A phenylalanine on a loop of the target, a Sphingobacterium nitrite reductase/ring-hydroxylating ferredoxin subunit, was the most distinctive residue of this site. Side chains from both chains of the starting antibody Fv gathered around its ring. All structures and binding outcomes described here were computed, and none was measured.

Target sequence: MSPTQTSQVTASIGWTYAEGGSCGLIVYNNGERLLAYDRCAPNAKSQLEVDGFLAVDSQTGAKWLLLDGSPSAIAECPLQQYQVQRVAELIVISN

Starting Fv: VH: EVQLVESGGNLVQPGGSLRLSCEVSGFTISDYWMSWVRQAPGQGLEWLSIISRTGNTLYAESVKDRFTISRPDSKNTLYLQMNSLRAEDTGTYFCARGDSEMPLGDDVWGQGTTVTVSS VL: DIQMTQSPSSLSASVGDRVTITCQASQDTSNYYNWYQQKPGKAPKLLIYGTTSLHTGVSSKFSGSGSGTHFTLTISSLQPEDIATYYCQQLDSFSFSFGGGTKVEIK

Computed backbone of the complex, before any changes:
């Protein structure tokens, strides 16, 4: 079992990269939900880049939808999600 | 075949509420992304809301906190609950289906239902 | 807050002309744009998704291109059945806004 990993960010509506996870984190906030994904592609472990509403693996062309982490055509598994907790004015992200 | 049919459009007063329905056939609604788009008379398209396959939602700023998109999986129907209606909400309301593999091109549309907000 | 300008708002061209329609965003936040055709009294029809990909069953006379803040739809040879209003749609991380539309007519 991995120990709990923790990152703290100030999240705004939209997305941002953060430290944590295997390759960093993608933090996504649509105003109603706050989600945190590992920035590593599942299976391939390459670092993802955000482009609009997608996280993209430029090495394979695999894509994931930011709104819920679900895969697009090439990707087969959803993004790894982390637990998100609001503590005062900070967002604490843990596994 | 694949089909979307909107209903529930009506004449309402400002400040009123209305619930639109979009009944789907030919596919399982939770396998797709579903959207609401409206068009005021003589005007362009305005994206309003989308709901993901897992139930996560986005809203246009113009309708946030007044409109609610929902998709009870057991009913194969998309809903739009509209509260605090204003004159600028007048228009034809379309539901549309988006495929995650074409990422979110709306490839199937209904014919629309008309909402009029007038004193 | 991303603002999109679609231009021209209307155009007239001759049968056989190449027509180009432009969608421009105020910020570079997405390279994913869709293009739709809408005829009067009808629902929109998807032409191009993901900026460049032709939707199944759509004529290859339609093509899309662009990056950054500047995106285009091209009709290689305008025909009477192409009389319609055309819309771009930007797929940003939290907003899926349409452009204002371009009404295309035949001279």

Numbering runs sequentially along each chain. Binder residues carry HC for the heavy chain or LC for the light chain, and residues without a prefix belong to the target. The phenylalanine, F53, initially touched HC P103, HC L104, LC Y32, LC L91 and LC F96. Elsewhere, CDR-H1 and CDR-H2 met the stretch from L65 to P71. Each variant was compared with the parent sequence, meaning the best design up to that point.

## Variant 1: LC S95→P

Here is what LC S95→P did in the model: it lowered predicted affinity sharply. The serine, in CDR-L3, had no consistent contact with the target, and with proline the complex could not be placed reliably. Proline restricts the backbone and removes an amide hydrogen, so it may have disturbed the loop between the contacting residues LC F94 and LC F96.

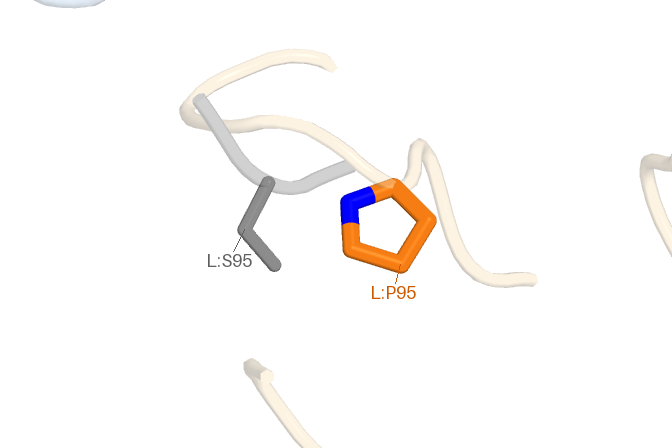
LC S95→P, with no target residue near enough to draw; close-ups show the old side chain in gray, the new one in orange and target residues in blue. Dashes in these pictures mark polar contacts in a single prediction; the description keeps to bonds found in a majority of the models.

## Variant 2: LC S93→E

After LC S93→E, the binder was expected to bind much more loosely. Glutamate kept this CDR-L3 position's backbone hydrogen bond to Y28, but HC L58 lost touch with N30, and LC N31 lost its backbone hydrogen bond to D51. The new side chain found no partner, and its charge may have been costly in largely nonpolar surroundings.

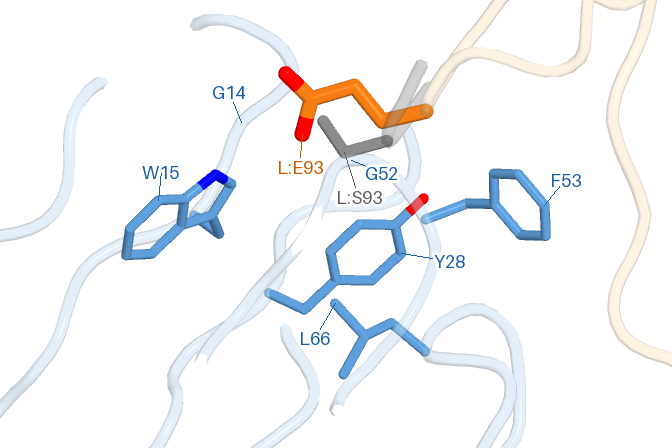
LC S93→E beside target G14, W15, Y28, G52, F53 and L66.

## Variant 3: HC W33→Y

Variant HC W33→Y behaved in the prediction as an improved binder. In CDR-H1, tryptophan had rested against L65 and L67. Tyrosine preserved those contacts and added hydrogen bonds to D68 and S70, while HC S52 came up against L67. A ring tipped with a hydroxyl appeared to suit this boundary between leucines and polar residues. The variant became the parent sequence.

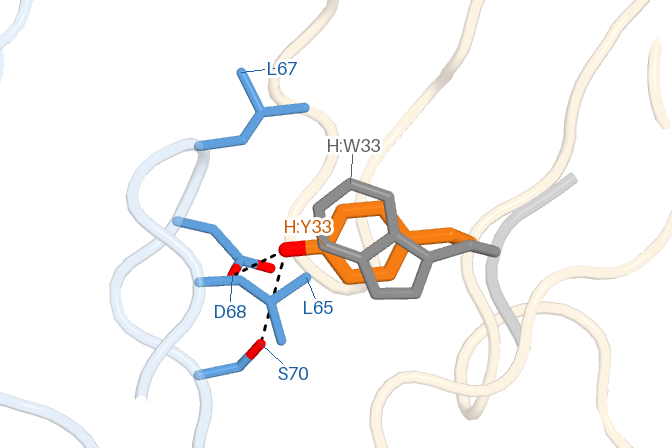
HC W33→Y with target L65, L67, D68 and S70.

## Variant 4: HC L58→F

When HC L58→F was modeled, the complex was greatly destabilized. The CDR-H2 leucine had lain against N30 and L67, whereas phenylalanine met L67 and D68 in a shifted pose. HC T54 picked up contacts with S70 and P78, but HC Y33 lost its hydrogen bond to D68, and HC S52 no longer nestled against L67 and D68. The ring was probably too bulky for the original arrangement.

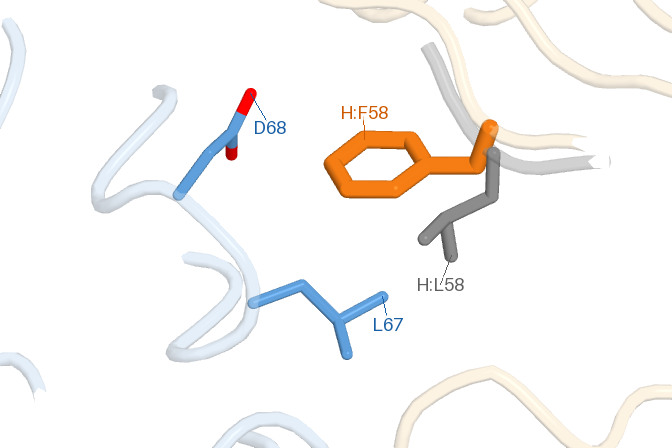
HC L58→F near target L67 and D68, with the old binder superimposed on the new pose.

## Variant 5: HC S100→A/LC D92→Y

HC S100→A/LC D92→Y greatly weakened predicted binding to the target. In CDR-H3, alanine retained the serine's backbone hydrogen bond to S72. In CDR-L3, the aspartate had only grazed G52 and F53, and tyrosine settled against G52. Meanwhile, HC T57 lost its backbone hydrogen bond to N30, LC Y32 left K63, and LC F96 left F53. This variant alone could not divide the cost between the replacements.

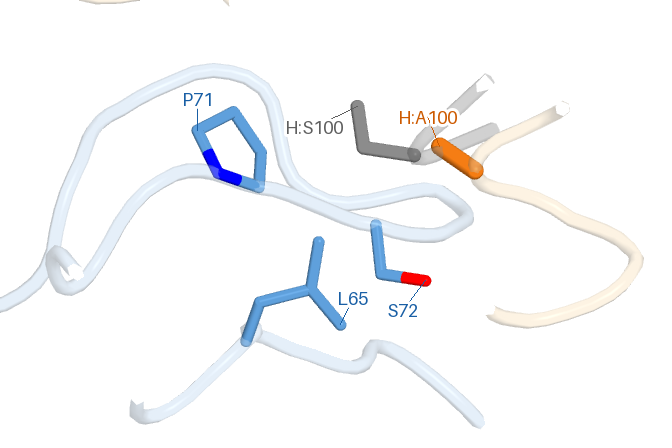
HC S100→A with target L65, P71 and S72.

## Variant 6: HC P103→I/HC L104→R

The binder with HC P103→I/HC L104→R was a far weaker predicted hit than the parent sequence. These CDR-H3 residues had covered a hydrophobic patch, proline touching F53 and L54, and leucine touching F53 and L65. Isoleucine kept only F53, and arginine made no lasting contact. The hydrogen bonds from HC Y33 to D68 and from HC S100 to S72 also disappeared. A charge facing nonpolar side chains and the loss of proline's rigidity were both plausible causes.

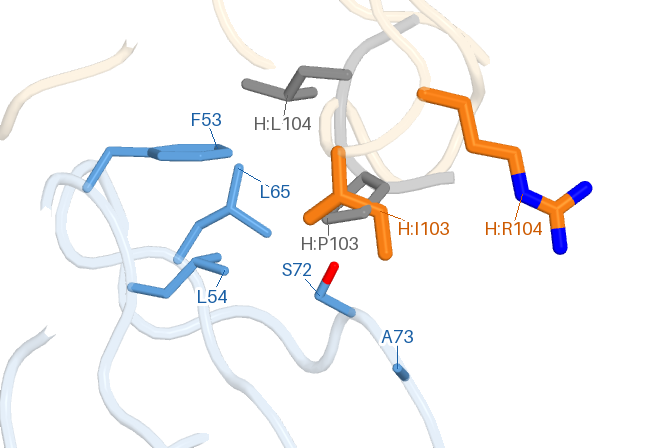
HC P103→I/HC L104→R with target F53, L54, L65, S72 and A73.

## Variant 7: LC D92→Y/LC S95→P

In the model, LC D92→Y/LC S95→P lowered affinity steeply. The proline stayed clear of the target, as serine had. Tyrosine went beyond the aspartate's faint contacts, leaning on D51 and G52 and forming a main-chain hydrogen bond with F53. LC S30 and LC Y32 also gained hydrogen bonds to D51. On the other side, however, HC Y33 and HC T54 lost interactions with D68, and HC T57 with N30. The light chain's gains seemed to come at the heavy chain's expense.

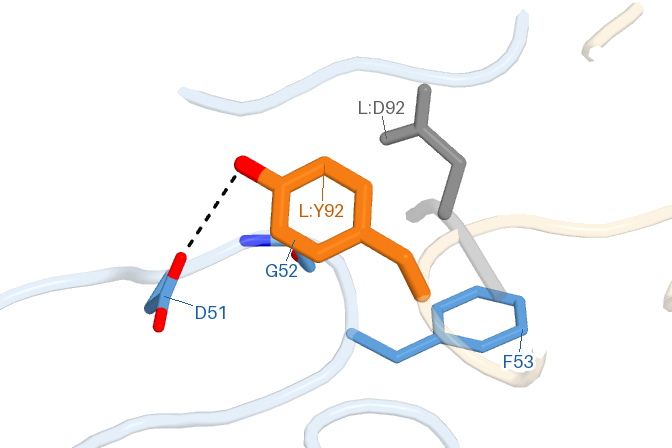
LC D92→Y with target D51, G52 and F53.

## Variant 8: LC D92→Y

After LC D92→Y alone, the binder was predicted to bind far more loosely. The aspartate had merely brushed G52 and F53, yet tyrosine left the complex without a dependable pose. This replacement was thus sufficient for a large loss and may have contributed to those of variants 5 and 7. The sparse contacts did not explain why.

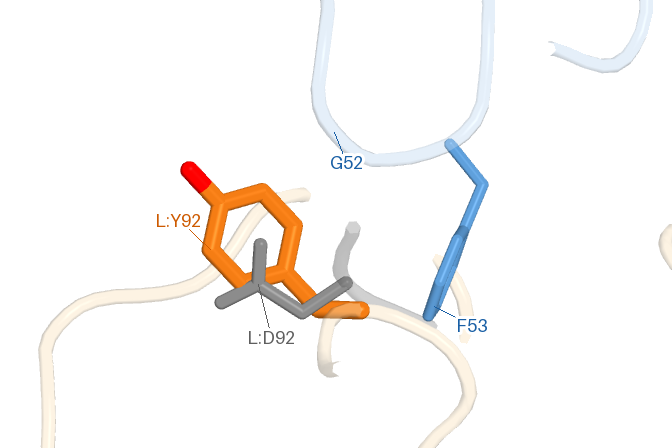
LC D92→Y beside target G52 and F53.

## Variant 9: HC E101→R/LC D92→Y

Variant HC E101→R/LC D92→Y behaved as a compromised binder in the calculation. The CDR-H3 glutamate had skimmed P71, S72 and A73, and arginine skimmed only S72. The tyrosine remained at the fringe of G52 and F53, while HC Y59 gained contact with E32. The loss was smaller than with LC D92→Y alone, suggesting that arginine offset some of it, although its contacts offered no clear reason.

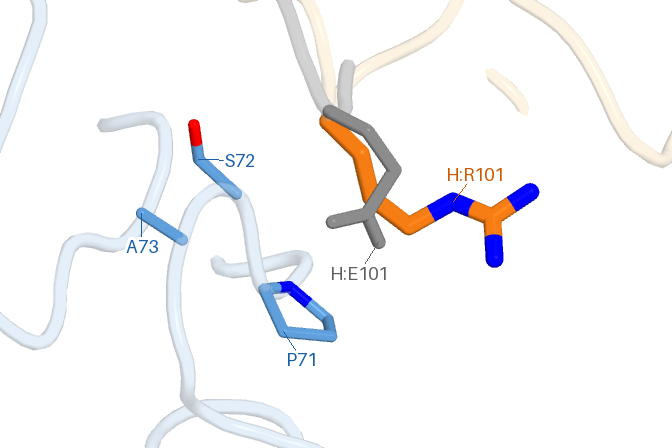
HC E101→R near target P71, S72 and A73.

## Variant 10: HC R53→K/HC E101→R

When HC R53→K/HC E101→R was modeled, the complex was stabilized. In CDR-H2, arginine had hydrogen-bonded to S70 and the backbone of P71, whereas lysine bonded through its own backbone to D68. HC R101 reached further than the glutamate had and hydrogen-bonded to the backbone of A75. HC S100 gained contact with L65 and HC P103 with S72, though HC Y33 gave up its bond to S70.

CDR-H3 appeared to sit more snugly, perhaps helped by arginine's ability to donate to a backbone carbonyl. Neither replacement was tested alone, so the credit belonged to the pair, and both entered the parent sequence.

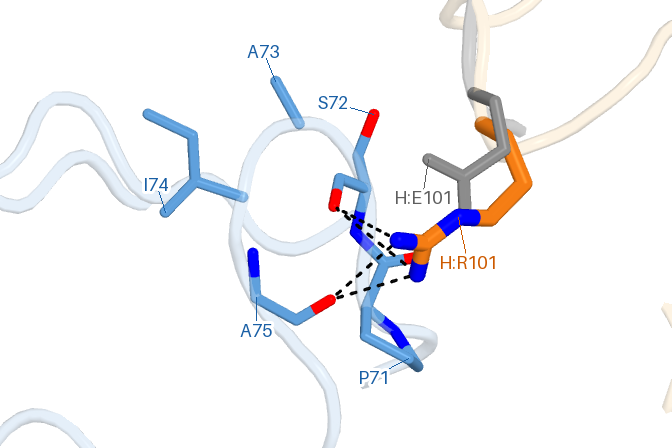
HC E101→R with target P71, S72, A73, I74 and A75.

## Variant 11: HC L58→E

HC L58→E weakened computed binding to the target by a wide margin. Leucine had rested on N30, but glutamate formed a salt bridge with K63 in a displaced pose. HC S52 and HC T54 lost interactions with D68, and HC T57 lost its backbone hydrogen bond to N30. The new ion pair apparently could not repay the disruption of CDR-H2.

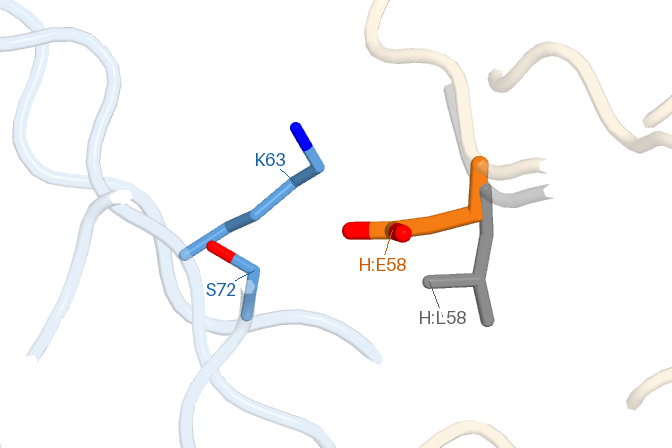
HC L58→E with target K63 and S72, the old binder overlaid on the new pose.

## Variant 12: HC L58→I

The binder with HC L58→I was a weaker predicted hit than the parent sequence. Isoleucine maintained the contact with N30, and HC Y33 regained its bond to S70. However, HC P103 left S72, and LC T29 and LC N31 lost backbone hydrogen bonds to G52 and D51, respectively. Isoleucine cost less than phenylalanine or glutamate had, suggesting that aliphatic character mattered here, with leucine's shape the best fit among those tried.

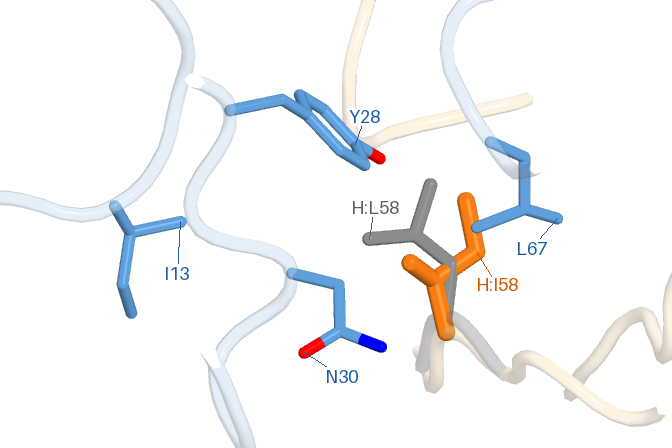
HC L58→I among target I13, Y28, N30 and L67.

## Variant 13: LC F96→V

The modeled effect of LC F96→V was lower affinity. The CDR-L3 phenylalanine had pressed against F53, and valine, probably too short to reach, had no regular contact. The backbone bonds from CDR-L1 to G52 and D51 were lost, as was the contact of HC P103 with S72. New heavy-chain interactions with L67, S70 and P71 did not compensate.

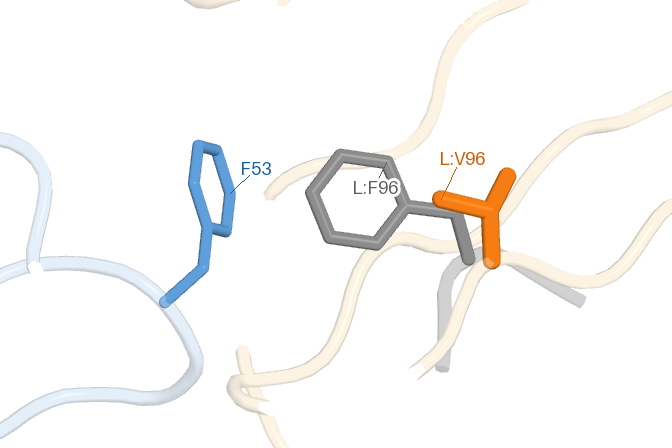
LC F96→V facing target F53.

## Variant 14: HC L104→M

After HC L104→M, the binder was expected to bind more loosely. Methionine touched F53 and L65 just as leucine had, so the direct contacts explained little. HC Y33 bonded to S70 but lay less closely against D68, HC P103 left S72, and LC S93 lost a main-chain hydrogen bond with G52. The flexible, unbranched side chain may have seated CDR-H3 less firmly.

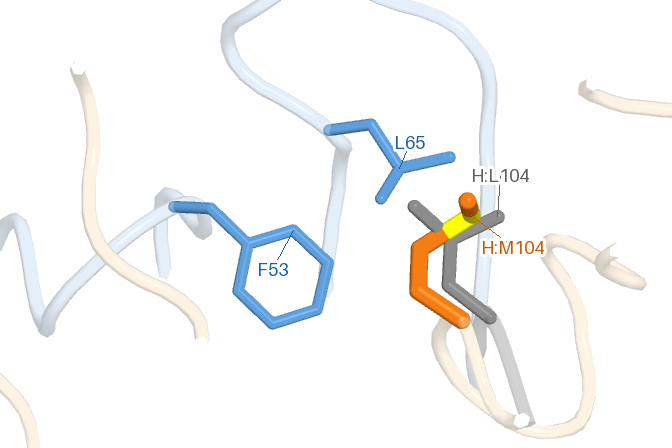
HC L104→M against target F53 and L65.

## Variant 15: HC K53→Y/LC D92→Q

Variant HC K53→Y/LC D92→Q behaved as a poorer binder in the prediction. Tyrosine lay against S70 in place of the lysine's backbone hydrogen bond to D68, and glutamine, like aspartate, scarcely met G52 and F53. HC T54 and HC N56 gained interactions with D68, but HC Y33 traded its close fit there for a bond to S70, and HC P103 withdrew from L54 and S72. Neither replacement could be singled out as the cause.

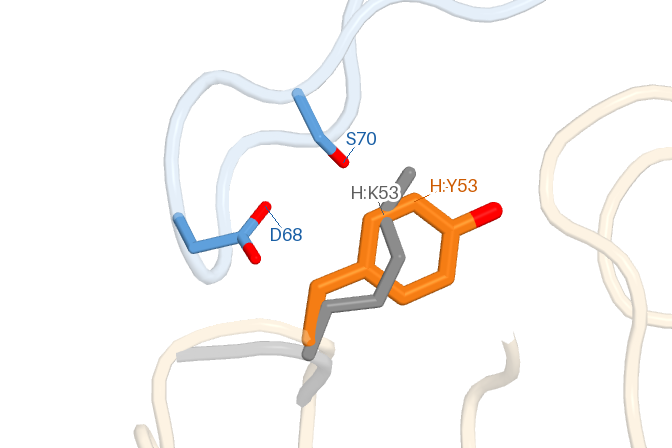
HC K53→Y near target D68 and S70.

## What the target wants from a binder

The best design overall was variant 10, carrying HC W33→Y/HC R53→K/HC E101→R and an unchanged light chain. Its interface was modeled with confidence, and its predicted binding was far better than that of the starting Fv.

Final sequence: VH: EVQLVESGGNLVQPGGSLRLSCEVSGFTISDYYMSWVRQAPGQGLEWLSIISKTGNTLYAESVKDRFTISRPDSKNTLYLQMNSLRAEDTGTYFCARGDSRMPLGDDVWGQGTTVTVSS VL: DIQMTQSPSSLSASVGDRVTITCQASQDTSNYYNWYQQKPGKAPKLLIYGTTSLHTGVSSKFSGSGSGTHFTLTISSLQPEDIATYYCQQLDSFSFSFGGGTKVEIK

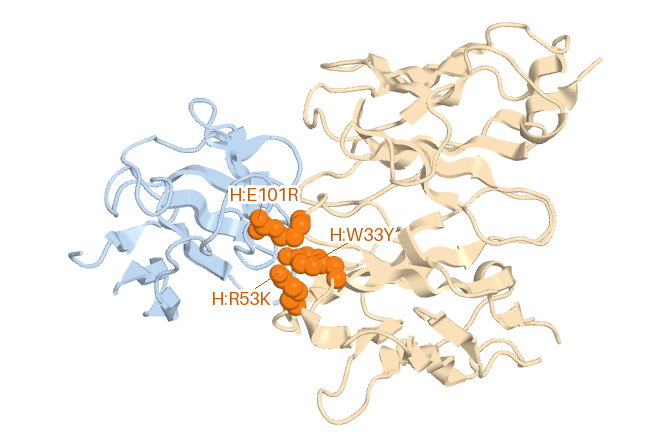
The final complex, with the target in pale blue, the binder in pale orange and side chains that differ from the start as orange spheres.

The predictions favored a close, largely nonpolar cover for F53, L54 and L65. It came from proline at HC 103, leucine at HC 104 and an aromatic ring at LC 96, alongside LC Y32 and LC L91. Around L67 and D68, they favored tyrosine at HC 33, combining hydrophobic contact with a hydrogen bond, supported by the small polar HC S52, HC T54 and HC N56. Leucine suited HC 58 beside N30, and lysine at HC 53 with arginine at HC 101 was favored as a pair.

The predictions argued against aromatic bulk or negative charge at HC 58, a shortened side chain at LC 96, and even the conservative methionine at HC 104. In CDR-L3, they also disfavored tyrosine at LC 92, glutamate at LC 93 and proline at LC 95. A new local contact was no guarantee of better predicted binding when the grip on D68, N30 or the D51–F53 segment loosened in exchange.